The target is a bacterial TrmH family RNA methyltransferase.

Target sequence: MEIVVVLDQLRSMYNVGSFFRTCDGAGVRELILTGYTATPPRKEISKTALSAEEHVPWRHFETIVEAMHHLRAEGYLLVAVEKNDASMDLRTFLPTLTKESRVACIFGNEKEGVHAEALALADAVVHLPMLGHKDSLNVAVSGGAFLYALRLA

Starting binder sequence: DEDAARAVREVFRILGKGAKRPDLRRLLRAMGRILAQLVRKKVPPLEAARELREELRRELSKLGVDPSDEAIRRLAQLAFRRFARAFSEARRQ

Folding the sequences together gives this model.
């Protein structure tokens, strides 16, 4: 399974660094940074990435829409990771994937989530099941849980 | 069940007040046929997503409905969710 990660304008450089580290660990093909998301080199990114930014291929697009169109043209299924009325549980989504699948996973802004234009362009919207009292996770934590669920399925 | 009820509400919301009950019933039957075919053939998810979008556009054209591209994408997302649910169910059996 080929996995690409797309960050829809993350605010925190520490979350960006965490995604680099998770992408390295999960064997993600590429990390795509969009809009105002900070890019390497940044000391704040390095603090959480721990040199993973030197090993994980990455590139920047001015907008999430541009990035998503590019990935669709490359043959990726576009999956927005978000919980809303249109989303499905990850446990329902996982059985549709095979080891030949190519998936681009879009993670959203810490405050605003995945923006509406990206949600509208996605092929699927998928959420992590929340089985306790909290209704969300930090985006980098969600990234880790989601990406390893895909890799280990 | 809850997924089916959600699907009906979402289709009505996307198509708006111009949607007629016979047209809605006809669209849902067409979606059911397409989903069953894609599940039976184990169509890959990217191809399934594309097929659902194309078939929805075709079916809506037959009904004289000309929805926006956004409406088509939202209907396709709904259809893909139902495909995933049917696929998961078939795999358990």
């Amino acid at each position: 399974m080929e996995i690409v990660v797309v960050l829809d304008q993350l605010r925190s450089m520490y979350n960006v660094g965490s995604f680099f580290r998770t992408c390295d660990g999960a064997g993600v093909r590429e990390l795509i940074l969009t809009g105002y998301t900070a890019t390497p080199p940044r000391k704040e990114i390095s603090k959480t990435a721990l040199s993973a930014e030197e090993h994980v291929p990455w590139r920047h697009f001015e907008t999430i829409v541009e990035a998503m169109h590019h990935l669709r043209a490359e043959g990726y299924l576009l999956v927005a990771v978000e919980k809303n009325d249109a989303s499905m549980d990850l446990r329902t989504f996982l059985p549709t994937l095979t080891k030949e699948s190519r998936v681009a996973c879009i993670f959203g802004n810490e405050k605003e989530g995945v923006h509406a234009e990206a949600l509208a362009l996605a092929d699927a919207v998928v959420h992590l099941p929340m089985l306790g009292h909290k209704d969300s996770l930090n985006v980098a934590v969600s990234g880790g849980a989601f990406l390893y669920a895909l890799r280990l399925a | 069940d809850e997924d089916a009820a959600r699907a009906v509400r979402e289709v009505f919301r996307i198509l708006g007040k111009g949607a007629k009950r016979p047209d809605l019933r006809r669209l849902l039957r067409a979606m059911g046929r397409i989903l069953a075919q894609l599940v039976r053939k184990k169509v890959p998810p990217l191809e399934a997503a594309r097929e659902l979008r194309e078939e929805l556009r075709r079916e809506l054209s037959k009904l004289g409905v000309d929805p926006s591209d956004e409406a088509i994408r939202r209907l396709a997302q709904l259809a893909f969710r139902r495909f995933a649910r049917a696929f998961s169910e078939a795999r358990r059996q």

All structures here are modelled, and every effect on binding is a computational judgement of the modelled interface rather than a measurement.

The first variant changes the binder by L46M and is predicted to diminish binding sharply. In the starting design, which serves as the template, Leu46 of the third helix rests on the target's Gly75 and Leu77. With methionine, no reliable complex emerges. Both side chains are hydrophobic, so the patch may favor the compact, branched shape of leucine over a longer, more flexible chain.

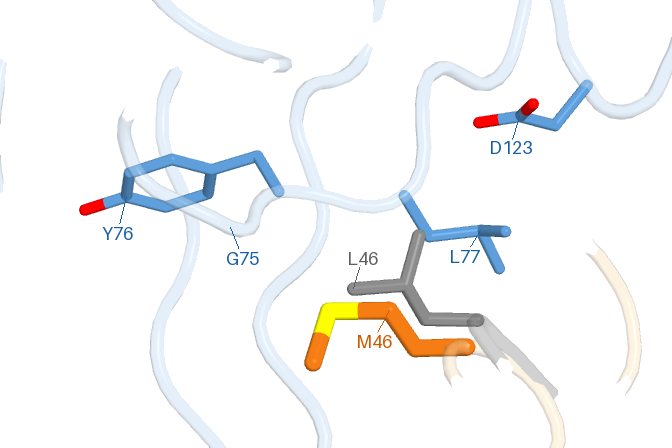
L46M beside target Gly75, Tyr76, Leu77 and Asp123, with the old side chain gray, the new one orange and the target's residues blue. Each close-up shows one of several predicted models, with close polar atoms joined by dashes; the description keeps to bonds found in a majority of the models.

Q77R, in the binder's fourth helix, is also predicted to diminish binding greatly. Gln77 hydrogen-bonds to the target backbone at Leu119 and Ala122, whereas the arginine variant has no dependable placement. Arginine can donate hydrogen bonds too, but its longer reach and charged tip probably fit poorly where a neutral amide meets the main chain.

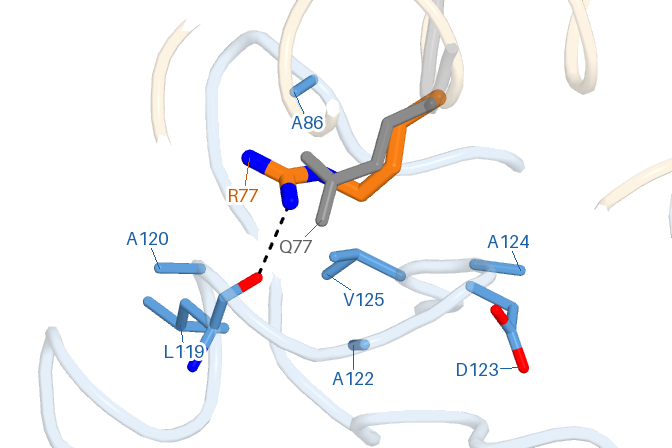
Q77R near target Leu119, Ala122, Asp123 and Val125.

Together, L46K, A49V, A84V and R85F are predicted to diminish binding severely. The binding mode becomes uncertain, and no single change can be blamed. Lysine brings a charge to the nonpolar contact of Leu46, and valine adds bulk where Ala84 meets target Met88. The other two replaced residues lie at the margins, Ala49 grazing target Leu77 and Asp123, and Arg85 grazing Thr92.

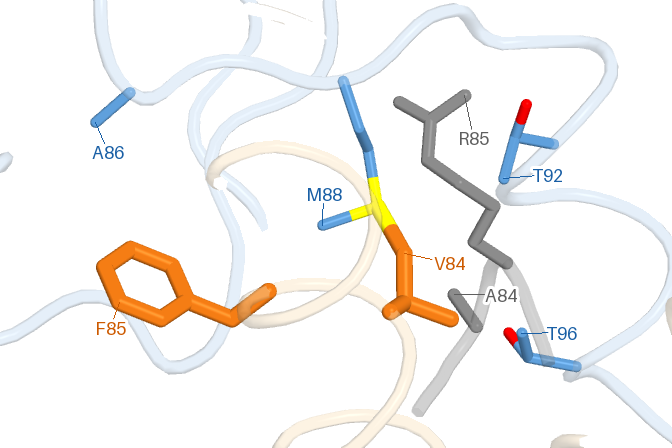
A84V and R85F with target Ala86, Met88, Thr92 and Thr96.

The single change F87Y is predicted to boost binding, and this variant becomes the template. Tyrosine lies against target Pro95 and Thr96 just as phenylalanine does, with an added hydroxyl that may suit a partly exposed site. Elsewhere, binder Leu78 gains contact with target Ala86, Arg85 settles against Thr92, and Arg81 hydrogen-bonds to the backbone of Ser87. Binder Arg53 loses both its salt bridge to target Asp123 and its proximity to the like-charged Arg72. Since the ring keeps the same partners, the benefit may come from a small shift of the whole interface.

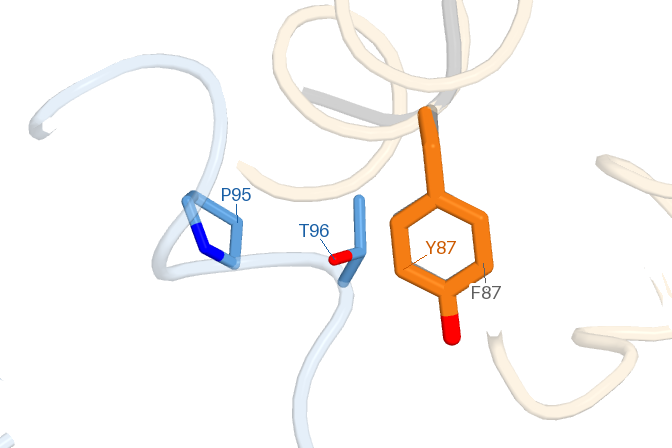
F87Y against target Pro95 and Thr96.

With Q77D, the prediction is greatly diminished binding. The backbone hydrogen bonds of Gln77 give way to a complex that cannot be modelled with confidence. Aspartate is shorter, cannot ordinarily donate a hydrogen bond from its side chain, and would bring negative charge near target Asp123. Having fared badly with either charge, this position appears to prefer a neutral group of the right length.

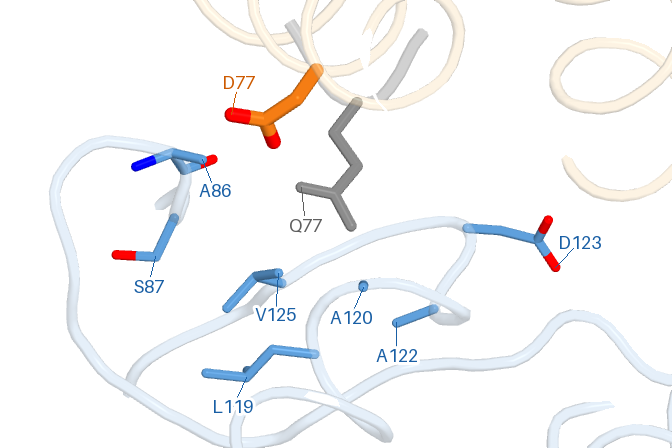
Q77D laid onto the earlier design's pose, near target Leu119, Ala122 and Asp123.

The next variant combines R50E, Q77I, A84G and Y87F, and is predicted to diminish binding markedly. No trustworthy arrangement is found. Isoleucine cannot reproduce the hydrogen bonds of Gln77, glycine removes the methyl group that meets target Met88, and phenylalanine undoes the earlier gain at position 87. Any of these could outweigh the charge reversal at Arg50, which only brushes target Arg72.

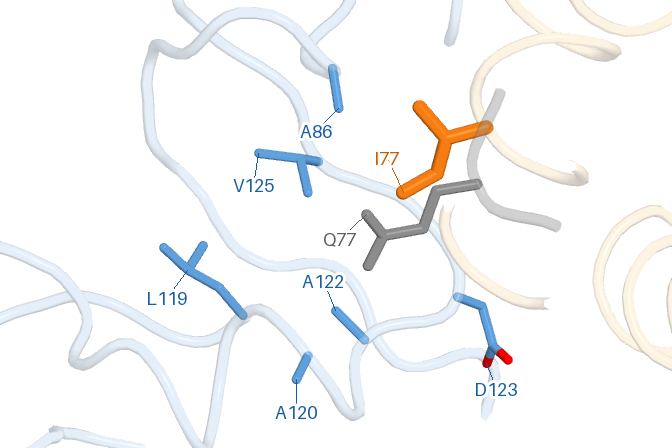
Q77I laid onto the earlier design's pose, near target Leu119, Ala122, Asp123 and Val125.

S88L alone is predicted to diminish binding steeply. The binder's Ser88 sits at the rim, just within reach of target Arg91, Thr92 and Pro95, yet leucine here leaves the docking unresolved. Such light contacts do not readily explain so large an effect, although a branched nonpolar group may be awkward at this fairly polar edge.

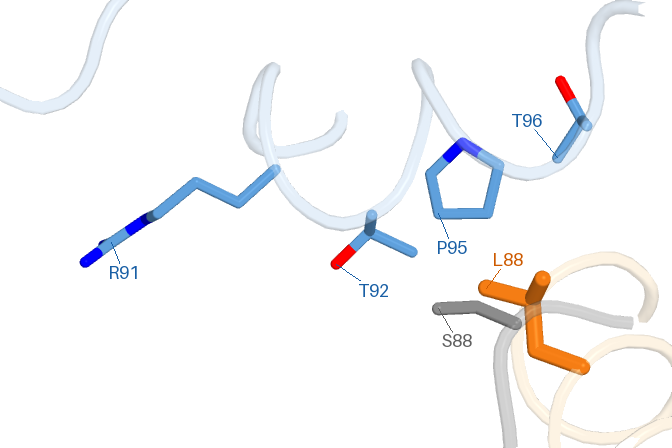
S88L with target Arg91, Thr92, Pro95 and Thr96.

A variant carrying P22E, L52I, L78F and S88Q is predicted to boost binding, and all four changes pass into the template. Gln88 hydrogen-bonds to the backbone of target Arg91, which suggests that the rim has room for a larger residue if it is polar and flexible. Phe78 extends the contact of leucine with target Ala86 to include Asp85. Binder Ala49 now packs against target Asp123, and Arg53 recovers its salt bridge there, again close to Arg72. Positions 22 and 52 make no lasting contact with the target. The new interactions at 78 and 88 are plausible contributors, but neither change is tested alone.

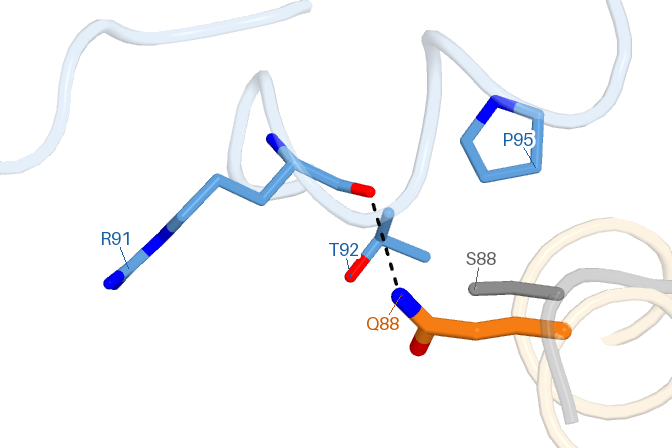
S88Q with target Arg91, Thr92 and Pro95.

Pairing R53V with R73N is predicted to diminish binding heavily. In the template, both binder arginines form salt bridges with target Asp123, and Arg73 also lies along Ala120 and Leu121. The shorter, uncharged replacements yield no convincing complex. Although each arginine sits near the positive Arg72 of the target, relieving that repulsion apparently does not make up for the lost pairing and packing.

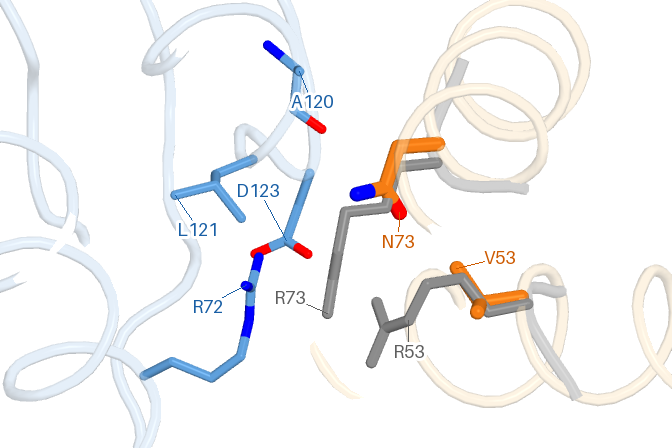
R73N and R53V laid onto the earlier design's pose, with target Arg72, Ala120, Leu121 and Asp123.

G18E with R85E is predicted to boost binding, giving a new template. Binder position 18 lies in a loop and has no steady contact before or after, while Glu85 only skims the target Thr92 against which arginine packs. The contacts therefore do not explain the gain. Two added carboxylates might help by tempering the positive charge of an arginine-rich binder.

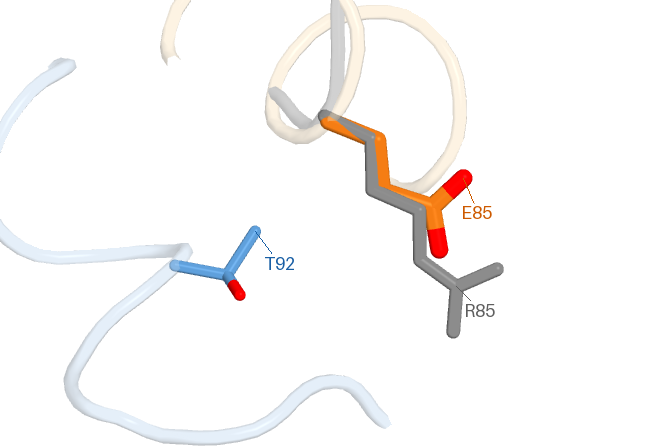
R85E beside target Thr92.

For F80L, A84D and E85R together, the predicted result is strongly diminished binding. Phe80 normally fills a hydrophobic site formed by target Met88, Phe93 and Ala124, with Ala84 alongside on Met88. The variant has no well-defined bound position. A smaller leucine and a carboxylate beside the methionine could both disturb this core. The return to Arg85 seems less likely to be the main cause, since earlier templates accommodate it.

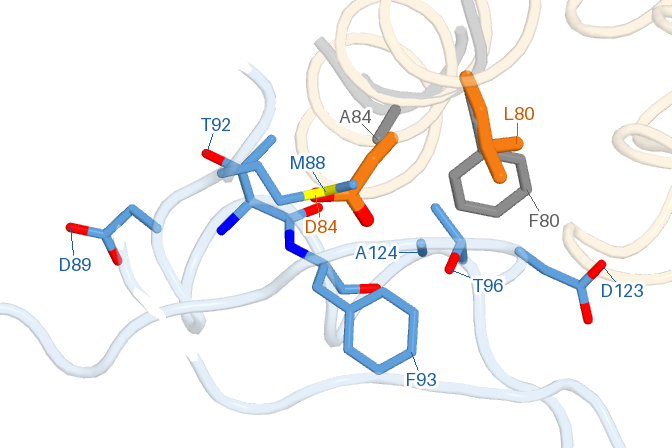
A84D and F80L laid onto the earlier design's pose, with target Met88, Thr92, Phe93 and Ala124.

R74L combined with A84R is likewise predicted to diminish binding drastically. The first change removes a salt bridge to target Asp85, and the second puts a long, charged chain where a methyl group meets Met88. The models give no credible complex. Every variant so far that replaces Ala84 fares very poorly, consistent with a tight site, though each carries other changes too.

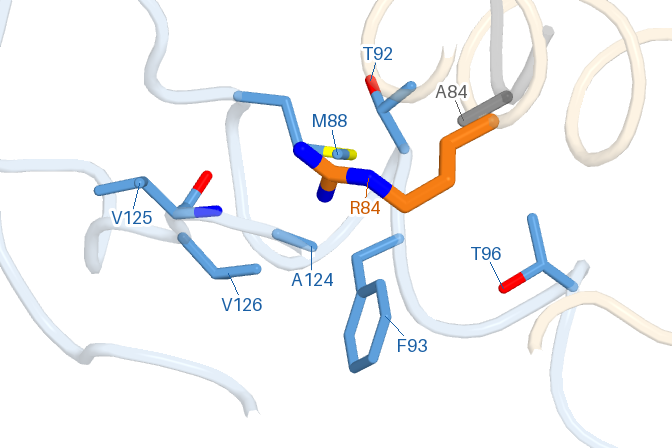
A84R laid onto the earlier design's pose, near target Met88, Thr92, Phe93 and Thr96.

The trio L46A, R74Q and Q77I is predicted to diminish binding, though less drastically. This time the complex can be inspected. Ala46 keeps contact with target Leu77 but no longer reaches Gly75, and Gln74 loses the salt bridge to Asp85. Ile77 retains the contact glutamine has with target Val125 and adds Ala86 and Asp123, but gives up the backbone hydrogen bonds. Binder Phe80 also picks up target Leu77. The added packing seems insufficient to repay what is lost across the three sites.

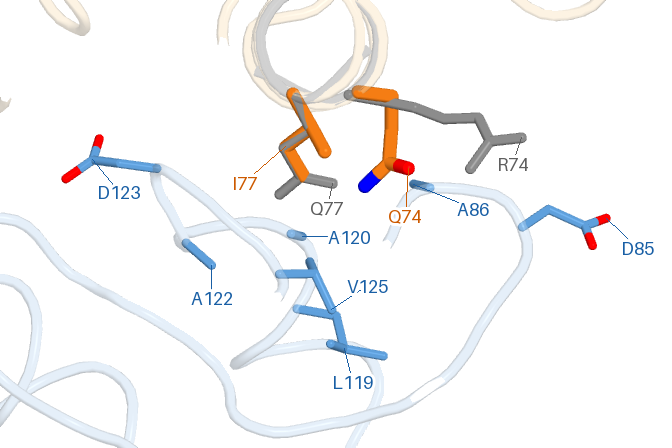
Q77I and R74Q with target Asp85, Ala86, Leu119, Ala122, Asp123 and Val125.

On its own, E85Y is predicted to diminish binding. Tyrosine packs against target Thr92, which glutamate hardly reaches, so closer contact is not in itself an advantage. Arginine also packs there in a template that was later surpassed. One possible reading is that negative charge matters more than packing at this binder position.

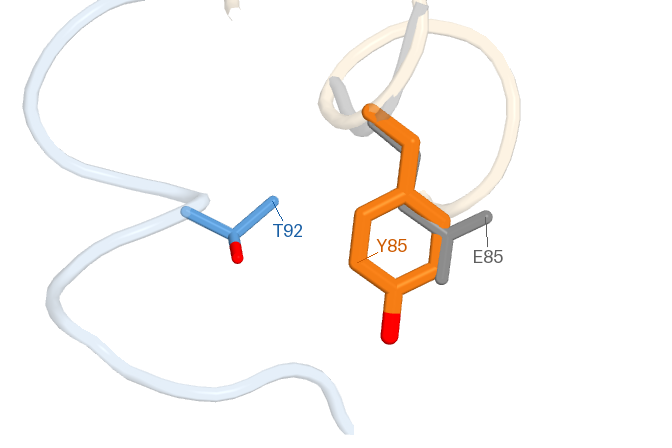
E85Y beside target Thr92.

Introducing L28F, A76G and R91M is predicted to boost binding, and the template takes on all three. Binder positions 28 and 76 have no persistent target contact in either form, and Met91 gives up the contact arginine makes with target Pro95. Meanwhile, binder Asp3 comes to rest on target Asp85, and Glu85 and Gln88 both pack against Thr92. The gain may be indirect, arising from how the helices settle together, and cannot be assigned to one change.

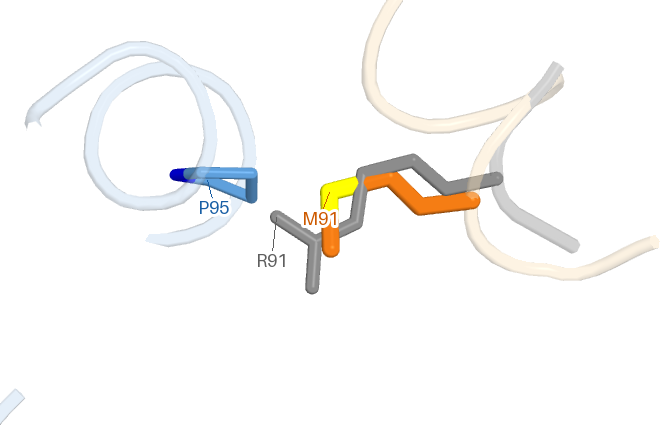
R91M near target Pro95.

The combination of L46I, R74N, F80L and E85P is predicted to diminish binding profoundly. No reliable docking remains. Isoleucine reshapes the contact with target Gly75 and Leu77, asparagine cannot form the salt bridge to Asp85, and leucine offers less surface to Met88, Phe93 and Ala124. Proline, in place of the glutamate on target Thr92, is also likely to distort the binder's main contact helix.

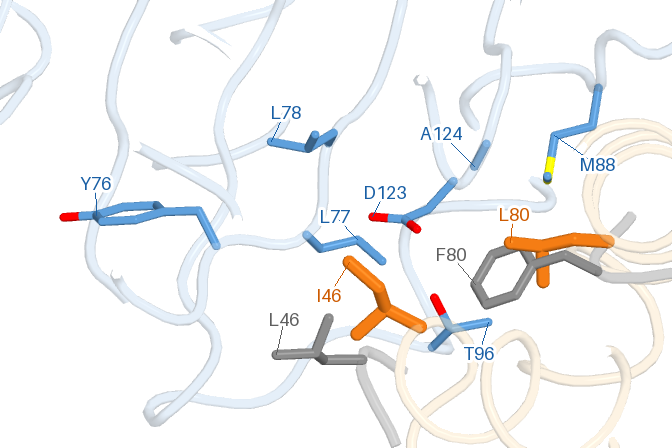
L46I and F80L laid onto the earlier design's pose, with target Leu77, Met88, Thr96 and Ala124.

The best design is thus the template carrying G18E, P22E, L28F, L52I, A76G, L78F, R85E, F87Y, S88Q and R91M. It has a confidently modelled interface and is predicted to bind far better than the starting design.

Final binder sequence: DEDAARAVREVFRILGKEAKREDLRRLFRAMGRILAQLVRKKVPPLEAAREIREELRRELSKLGVDPSDEAIRRLGQFAFRRFAEAYQEAMRQ

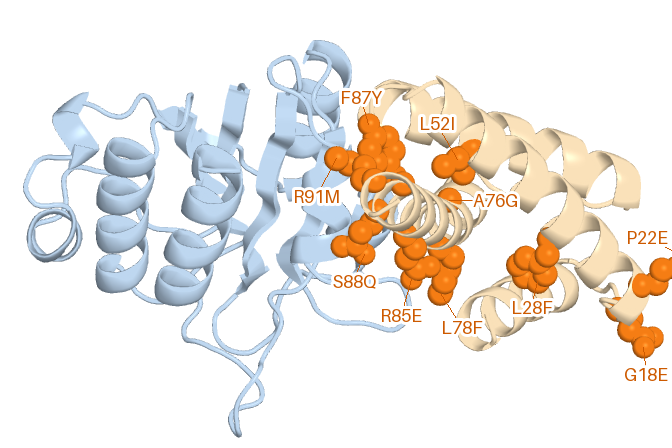
The whole final complex, with the target pale blue, the binder pale orange and the side chains that differ from the start as orange spheres.

For this target, the predictions favor a hydrophobic core presented by the binder's third and fourth helices. Pro45 and Leu46 cover target Leu77, Phe80 occupies the site formed by Met88, Phe93 and Ala124, and a small Ala84 fits beside Met88 and Thr92. Phe83 and Tyr87 continue this surface over target Thr96, with the tyrosine also reaching Pro95, while Phe78 lies on Asp85 and Ala86.

Around that core, the predictions favor polar side chains that reach the target's backbone: Gln77 to Leu119 and Ala122, Arg81 to Asp85 and Ser87, and Gln88 to Arg91. They also favor keeping the binder's Arg53, Arg73 and Arg74 near the acidic Asp123 and Asp85 of the target, and glutamate over tyrosine at binder position 85.

The clearest things to avoid, each predicted to diminish binding on its own, are methionine at 46, arginine or aspartate at 77, tyrosine at 85 and leucine at 88. Shrinking Phe80, replacing Ala84 and removing the salt-bridging arginines also look unfavorable, although that evidence comes only from combined changes.